The target is the cell division protein SepF: MNAKMVFKGLSKALGLSRDMDVNEFMSAAEAEDVDAMHDAADFYVKPISLQTEADVKIVEEELANKNIVLLNITPIARNPQKLKDAINALRQNVIKINGDIARISDNTILLTPSKVKIVKKKR

The starting binder was a nanobody (VHH), numbered sequentially along its chain: QLQLVESGGGLVQAGGSMRLSCAASGFTYDDIFGWHRQAPGKQRELVAKIFGDSTYYDDSVKGRFTISRDNTKNTVYLQMNSLKVEDTAVYYCAAEDWRTPVDHRYWGQGTQVTVSS

Co-folded model of the target and the binder:
């Protein structure tokens, strides 16, 4: 399953008003072009950049608040060991809460809280 | 090459124990492993997951089943104790590989577990 299909399915399930490429969504959020006054919702999809290991806790807090995270790993990827450690910590957290995690592009990881599952390609 | 092969299934009396093994050729410690089961006429359901030191169990098996792995043998286990007739199912090993940019879930062929009363 490629990034466009995963994000398109998520956008439709969450009632987003238009179809958006995951890269476009992440870029708009990072530039703060996204509307700062969100409509009220049961949960949110939050783009987060993983710049340091400390950002792992921010992601974990969002998942604990029942939000979905689109995680940009590009900033930390220049240090492969730190990236590996951060991803492993996130995988451990996701297992504990019965959430889900998937790499949806070279630079983006989708993380979901409990009761939200990511449809994955069968091999 | 990536391959999952289950073994250890068979017939066991209710109250008994059984251990399933999953040989996980080509997978590493960085992969998430799980056991799922499918009873006749039912949907496949998650039984247990493991990554690193973190585990998750379905409520129906918690306290009776234990998932574990041996990284030196590249093998994932499911220890099943206090087996019940309702545990009868085909048990599948599953893995998720992060080495590709496209999310893939891999499945083994399954092993039959039959619990007799």
């Amino acid at each position: 399953m490629n990034a466009k299909m995963v994000f398109k399915g998520l956008s439709k399930a969450l009632g987003l008003s238009r179809d958006m490429d995951v890269n476009e969504f992440m870029s708009a959020a990072e530039a703060e072009d996204v509307d700062a006054m969100h409509d009220a919702a049961d949960f949110y999809v939050k783009p987060i950049s993983l710049q340091t290991e400390a950002d792992v806790k921010i992601v974990e807090e969002e998942l604990a608040n029942k939000n979905i995270v689109l995680l940009n790993i590009t900033p930390i990827a220049r240090n492969p060991q730190k990236l590996k450690d951060a991803i492993n910590a996130l995988r451990q957290n996701v297992i504990k809460i019965n959430g889900d995690i998937a790499r949806i592009s070279d630079n983006t990881i989708l993380l979901t809280p409990s009761k939200v599952k990511i449809v994955k390609k069968k091999r | 090459q990536l391959q999952l092969v289950e073994s250890g299934g068979g017939l066991v009396q209710a109250g008994g124990s059984m251990r399933l093994s999953c040989a996980a050729s080509g997978f590493t410690y960085d992969d998430i492993f799980g056991w799922h089961r499918q009873a006749p006429g039912k949907q496949r359901e998650l039984v247990a997951k493991i990554f690193g030191d973190s585990t998750y169990y379905d409520d129906s098996v918690k306290g009776r089943f234990t998932i574990s792995r041996d990284n030196t043998k590249n093998t994932v286990y499911l220890q099943m104790n206090s087996l019940k007739v309702e545990d009868t199912a085909v048990y599948y090993c599953a893995a998720e590989d992060w080495r590709t940019p496209v999310d893939h879930r891999y499945w083994g062929q399954g092993t039959q577990v039959t619990v007799s009363s």

Every structure and every effect on binding described here was predicted by computation, not measured.

With Y56I/D103N, the binder's predicted hold on the target loosened sharply. In the starting design, which served as the template, Y56 in CDR2 lay against target I95 and hydrogen-bonded to N98, while D103 in CDR3 bonded to the backbone of target R103 and K121. The mutant could not be placed reliably on SepF, so neither edit could be singled out.

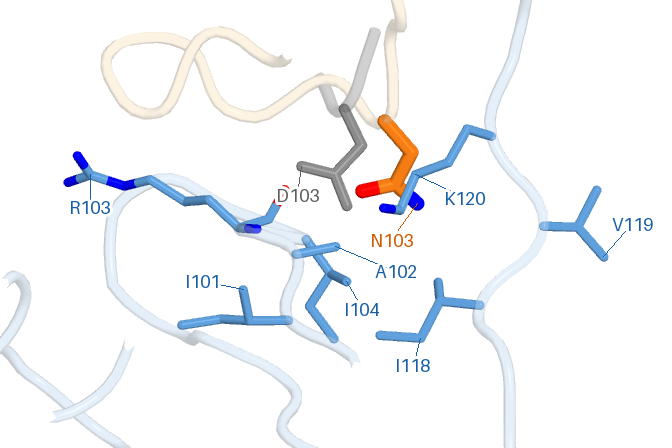
D103N is shown with the old side chain in gray, the new one in orange and target residues, including A102, R103 and K120, in blue. The close-ups each come from a single predicted structure, whose polar contacts are dashed; the discussion ignores those that don't recur across predictions.

When it came to H104S/R105D, modelled binding got worse. In CDR3, serine kept the histidine's hydrogen bond to target R123 but gave up its contact with K121, while aspartate removed a positive charge from beside target K120. That relief may have been outweighed elsewhere, since binder S54 and D103 lost their bonds to the backbone of target Q92 and R103, respectively.

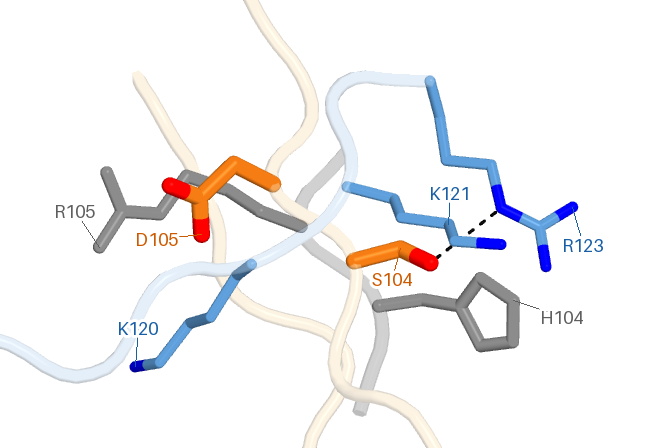
H104S and R105D are shown with target K120, K121 and R123.

The F51Y/R105E mutant was about level with the template in predicted binding. Tyrosine kept the CDR2 phenylalanine's place against N88, R91, Q92 and I95 of the target helix and added a hydrogen bond to N88. Glutamate preserved the backbone bonds to target K121 and R123. The extra bond and the more suitable charge near target K120 brought no net gain, and neither edit was kept.

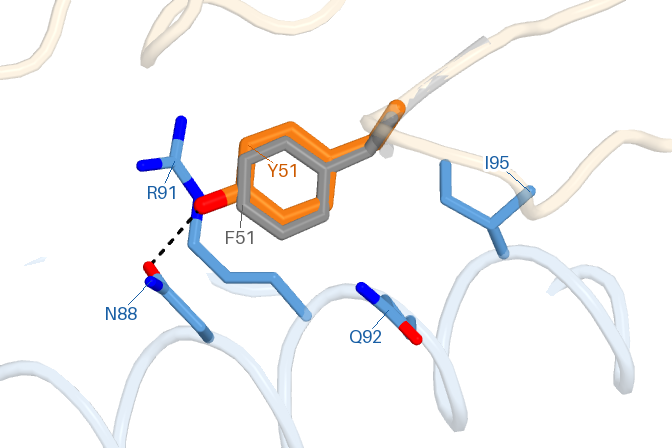
F51Y is shown with target N88, R91, Q92 and I95.

Under F51H/Y56F, interaction with the target was predicted to be strongly disfavoured. Both original rings rested on target I95. Histidine made one smaller and more polar, and phenylalanine stripped the other of a hydroxyl able to bond to target N98. Either could have hurt, but there was no trustworthy model of the complex to inspect.

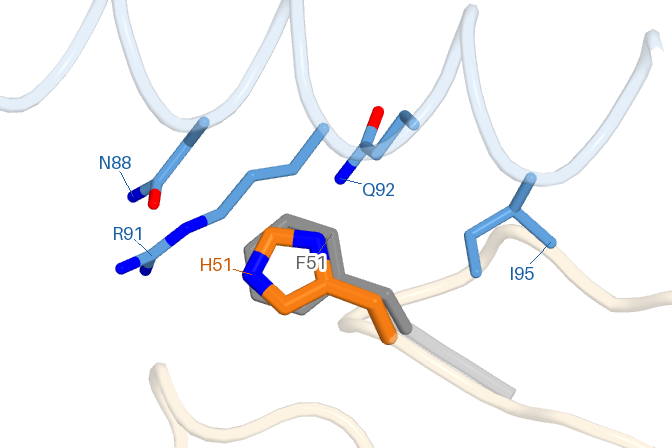
F51H is shown with target N88, R91, Q92 and I95.

With G52Y/D103E/H104W, the computed grip on SepF weakened. The new CDR2 tyrosine reached target Q92 and hydrogen-bonded to N88. In CDR3, however, the longer glutamate lost target A102 and the bond to the R103 backbone, and tryptophan only grazed target R123, to which histidine had bonded. Binder W98 also slipped off target I101 and A102, suggesting that the bulkier residues unsettled the loop.

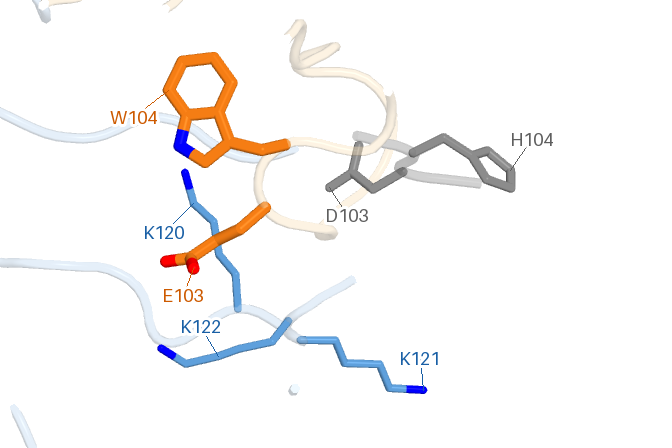
D103E and H104W are shown near target K120, K121 and K122, with the old binder laid onto the new pose.

As for S54K/E96K/Y106L, predicted binding got much worse, and no dependable pose emerged. In the template, S54 sat against target K96, E96 formed a salt bridge with target K120, and Y106 leaned on target R123. The edits would have put lysines beside lysines and removed an aromatic contact, making charge repulsion a plausible part of the loss.

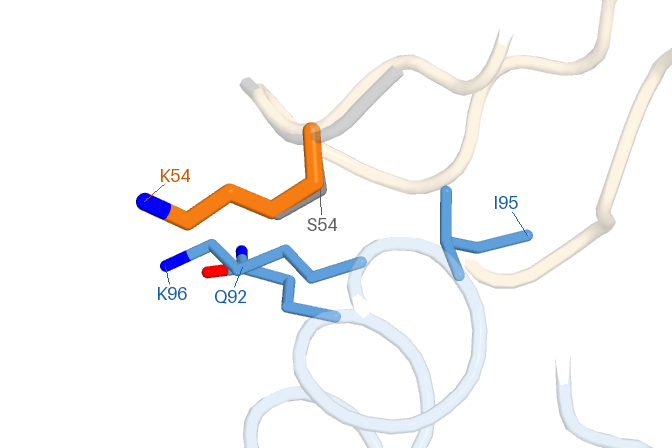
S54K is shown near target Q92, I95 and K96, with the mutant laid onto the earlier design's pose.

The S54A/E96D mutant was predicted to be a stronger binder than the template. Alanine gave up the serine's hydrogen bond to the backbone of target Q92 but still fitted against Q92, I95 and K96, where a methyl group may be easier to bury than a hydroxyl. The shorter acid in CDR3 kept the salt bridge to target K120 and now also nestled against that lysine. Both edits went into the template, their separate shares unknown.

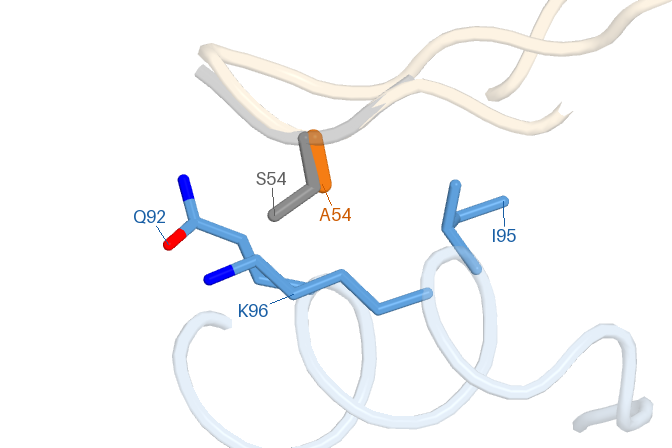
S54A is shown with target Q92, I95 and K96.

Under K49N/Y56Q, the modelled interaction was disfavoured. Binder K49 in CDR2 had hydrogen-bonded to target N98 and the backbone of G99, and binder Y56 had also bonded to N98. The two amides still touched target I95 but made none of these bonds. Being polar was apparently not enough without the reach and geometry to meet this target loop.

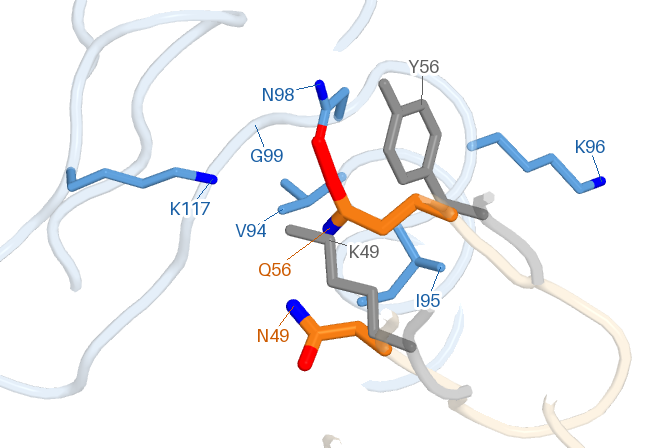
K49N and Y56Q are shown with target residues including I95, N98, G99 and K117.

With G52E/D103T, the binder's predicted hold tightened. Glycine had hardly reached target Q92, whereas glutamate hydrogen-bonded to it, as did neighbouring binder D53. Threonine stayed on target A102, left K120, and exchanged a backbone-to-backbone bond with K121 for one with R103. Its branched side chain favours an extended backbone, which may suit pairing with this target strand. The two edits were carried forward together.

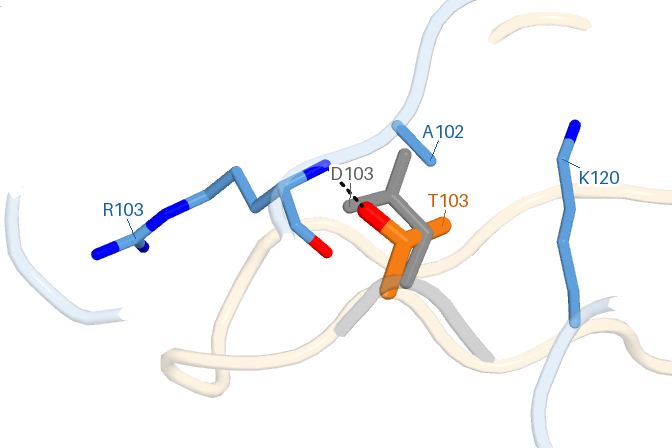
D103T is shown near target A102, R103 and K120, with the old binder laid onto the new pose.

When it came to D31H/D96Q, computed binding got far worse. Position 31 in CDR1 went from having no stable contact to brushing target R91. Glutamine found a hydrogen bond to the backbone of target I101 but forfeited the salt bridge with K120, and binder D30 lost its own with target K84. Removing two acids from a binder facing such a basic surface was probably costly.

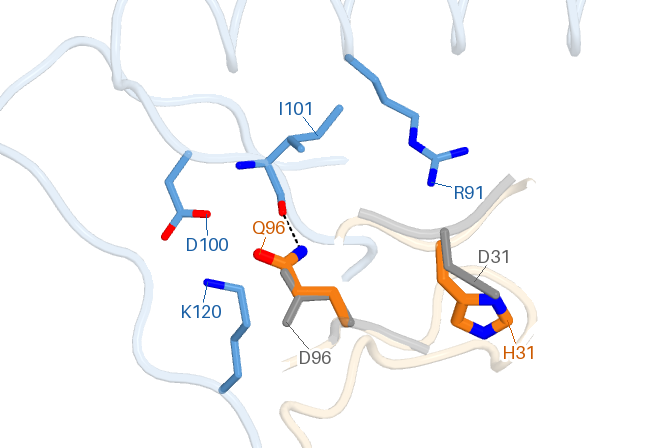
D31H and D96Q are shown with target R91, D100, I101 and K120.

The F51Y/Y56R mutant was a much weaker predicted binder than the template. Y51 again added a hydrogen bond to target N88. Arginine remained against target I95 and N98, but bonded to the backbone of K96 instead of to N98 and brought more positive charge to a basic region. Because F51Y had been tolerated in an earlier pairing, Y56R was the likelier cause.

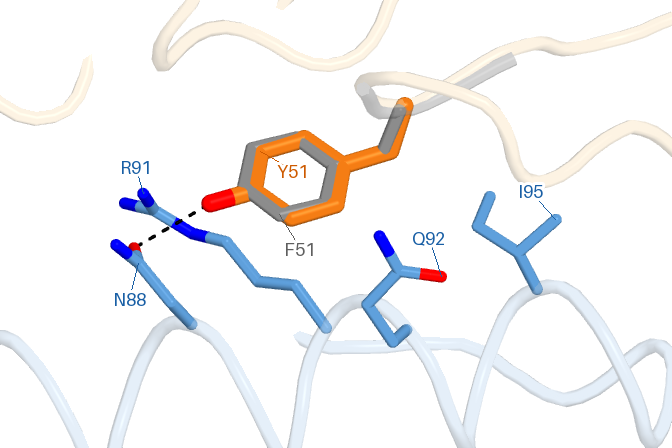
F51Y is shown beside target N88, R91, Q92 and I95.

Under F51Q/T103Q, interaction was expected to be heavily disfavoured. Without its ring, position 51 retained target R91 and I95 but lost N88 and Q92, and binder E52 no longer bonded to Q92. Glutamine at 103 shifted the backbone pairing from target R103 back to K121. Poorer coverage of the helix and altered strand pairing could both have contributed.

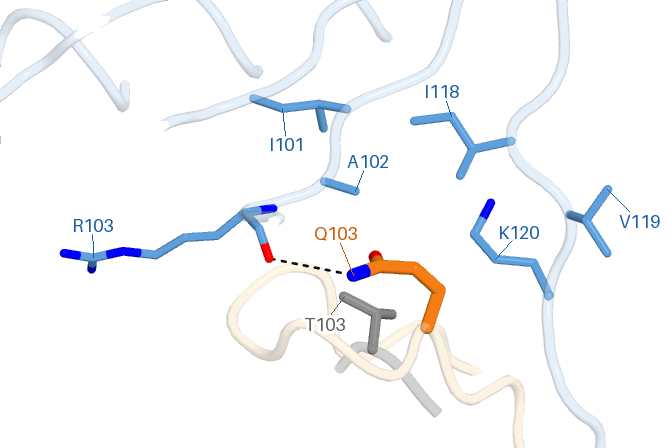
T103Q is shown near target A102, R103 and K120, with the old binder laid onto the new pose.

With W98I/H104Y, the modelled hold was essentially unchanged. W98 in CDR3 had spanned target I87, R91, I101, A102, R103 and I109, whereas isoleucine reached only R91. Tyrosine kept the histidine's contacts with target K121 and R123 and added a hydrogen bond to R123. The contacts did not readily explain why losing so much packing cost so little, and the template was retained.

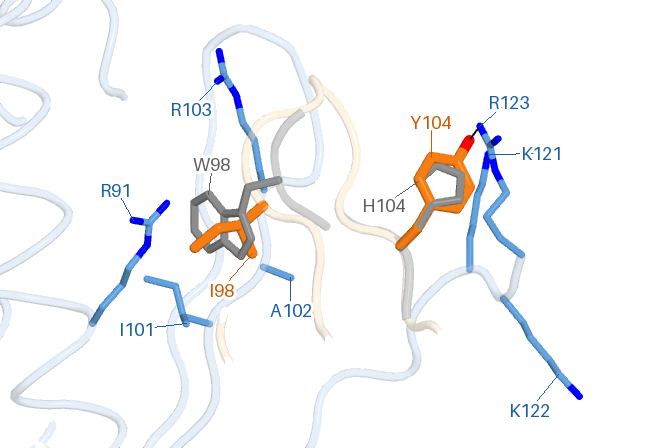
W98I and H104Y are shown with target residues including R91, I101, R103, K121 and R123.

As for K49Y/D53Y/W98D, predicted binding fell steeply. The edits replaced the lysine that bonded to target N98 and G99 and the aspartate that bonded to target Q92, and put a charge where tryptophan had met several target isoleucines. Burying an acid there would probably be expensive, although the mutant gave no credible pose in which to check this.

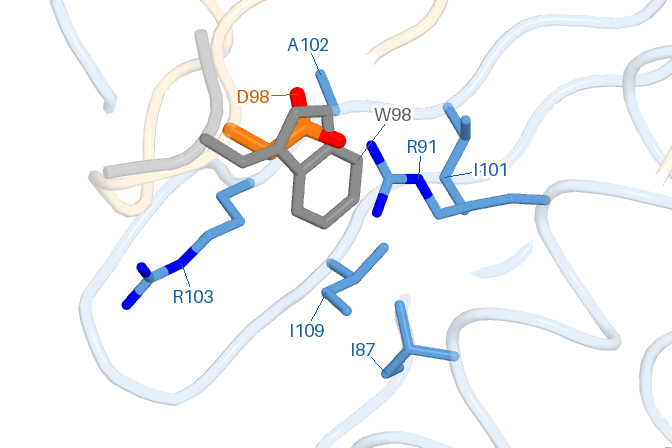
W98D is shown near target I87, R91, I101 and I109, with the mutant laid onto the earlier design's pose.

The Y29E/T100G mutant was computed to bind more strongly than the template. Neither residue at CDR1 position 29 touched the target consistently. In CDR3, glycine only skimmed target R103, and the backbone bonds to that arginine from binder positions 98 and 100 disappeared. The contacts did not account for the gain, though added negative charge or a more flexible loop might. This mutant became the template.

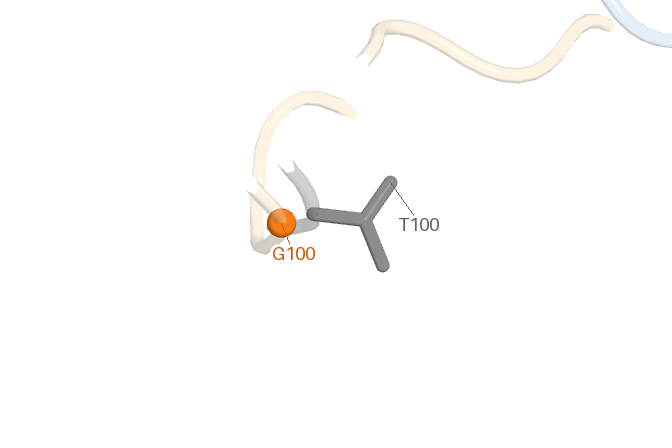
T100G is shown with no target residue close enough to be drawn.

Under E52D/R99S/H104L, the predicted interaction was favoured. Aspartate kept the hydrogen bond to target Q92 with a shorter side chain, and leucine lay against target R123 where histidine had touched K121. Position 99 in CDR3 had no lasting contact before or after, but losing its arginine may have eased repulsion from the basic site. Binder D30 also gained a salt bridge with target R91. All three edits were adopted.

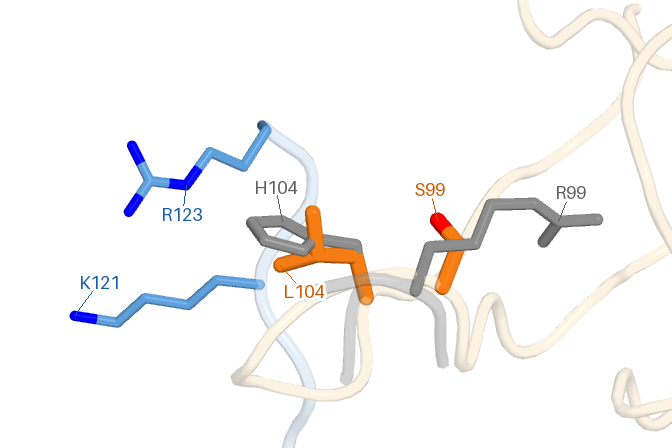
H104L and R99S are shown with target K121 and R123.

With E29D/V102P/R105E, the computed hold stayed about where it was. Aspartate lost the glutamate's faint touch on target K84, and proline took over the valine's contact with target I104. Glutamate at 105 moved from target K120 to K122, keeping the backbone bond to K121 and adding one to R123. Once again a mutant with an acid at 105 offered no advantage, and the template stood.

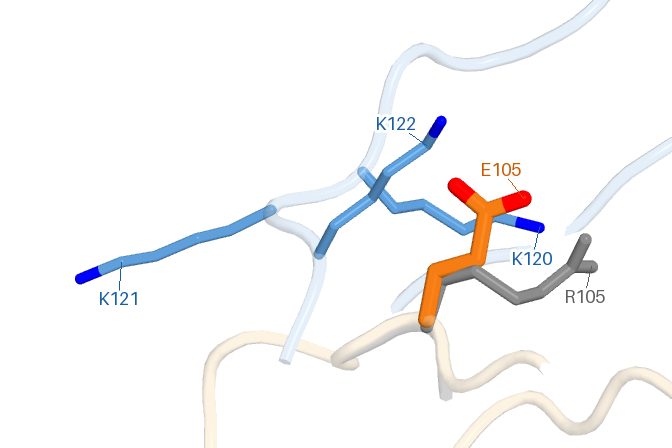
R105E is shown with target K120, K121 and K122.

When it came to I32F/Y56F, modelled binding got worse. The larger CDR1 side chain extended its contact from target R91 to I95 and I101, while binder W98 lost touch with target I87. Phenylalanine at 56 stayed against target I95 and N98 but lacked the hydrogen bond to N98. That missing bond, crowding by the new ring at 32, or both could explain the loss.

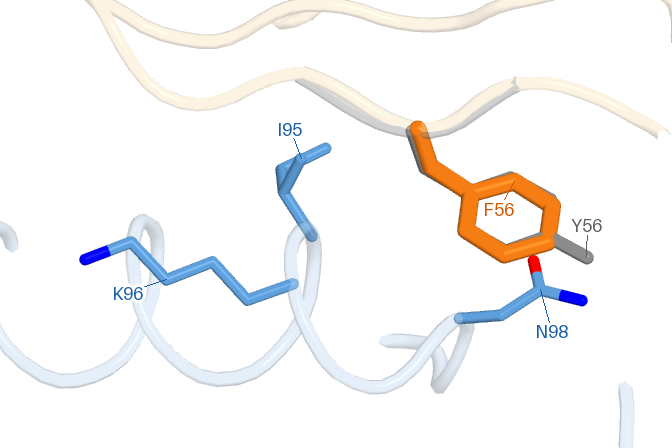
Y56F is shown with target I95, K96 and N98.

The best design overall carried Y29E/G52D/S54A/E96D/R99S/T100G/D103T/H104L. It was predicted to bind far better than the start, with a confidently modelled interface.

Its sequence was: QLQLVESGGGLVQAGGSMRLSCAASGFTEDDIFGWHRQAPGKQRELVAKIFDDATYYDDSVKGRFTISRDNTKNTVYLQMNSLKVEDTAVYYCAADDWSGPVTLRYWGQGTQVTVSS

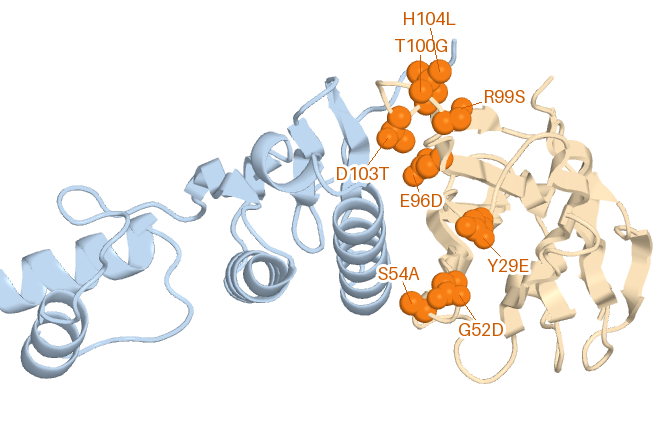
The whole final complex is shown with the target in pale blue, the binder in pale orange and the side chains that differ from the start as orange spheres.

Taken together, the predictions favour a binder that covers the SepF helix from N88 to K96 with CDR2. That means an aromatic ring at binder position 51, an acid at 52 to bond to target Q92, and a small residue such as alanine at 54. They also favour keeping binder K49 and Y56, which rest on target I95 and hydrogen-bond to N98. Every mutant that replaced Y56 fared worse, although each carried another edit too.

Along the target strand and the basic stretch from K120 to R123, the predictions favour a short acid at binder position 96 for the salt bridge to target K120, and threonine at 103 for backbone pairing with target R103. Binder W98 makes broad hydrophobic contact, though isoleucine was tolerated alongside H104Y. Position 104 accepted leucine or tyrosine, and 105, which bonds through its backbone, accepted arginine or glutamate.

The changes to avoid, by the same predictions, are new positive charges at binder positions 54, 56 and 96, loss of the acid at 96, histidine or glutamine at 51, an acid at 98, and long side chains at 103. Because the edits were always made in groups, these preferences are inferences from combinations rather than separately established effects.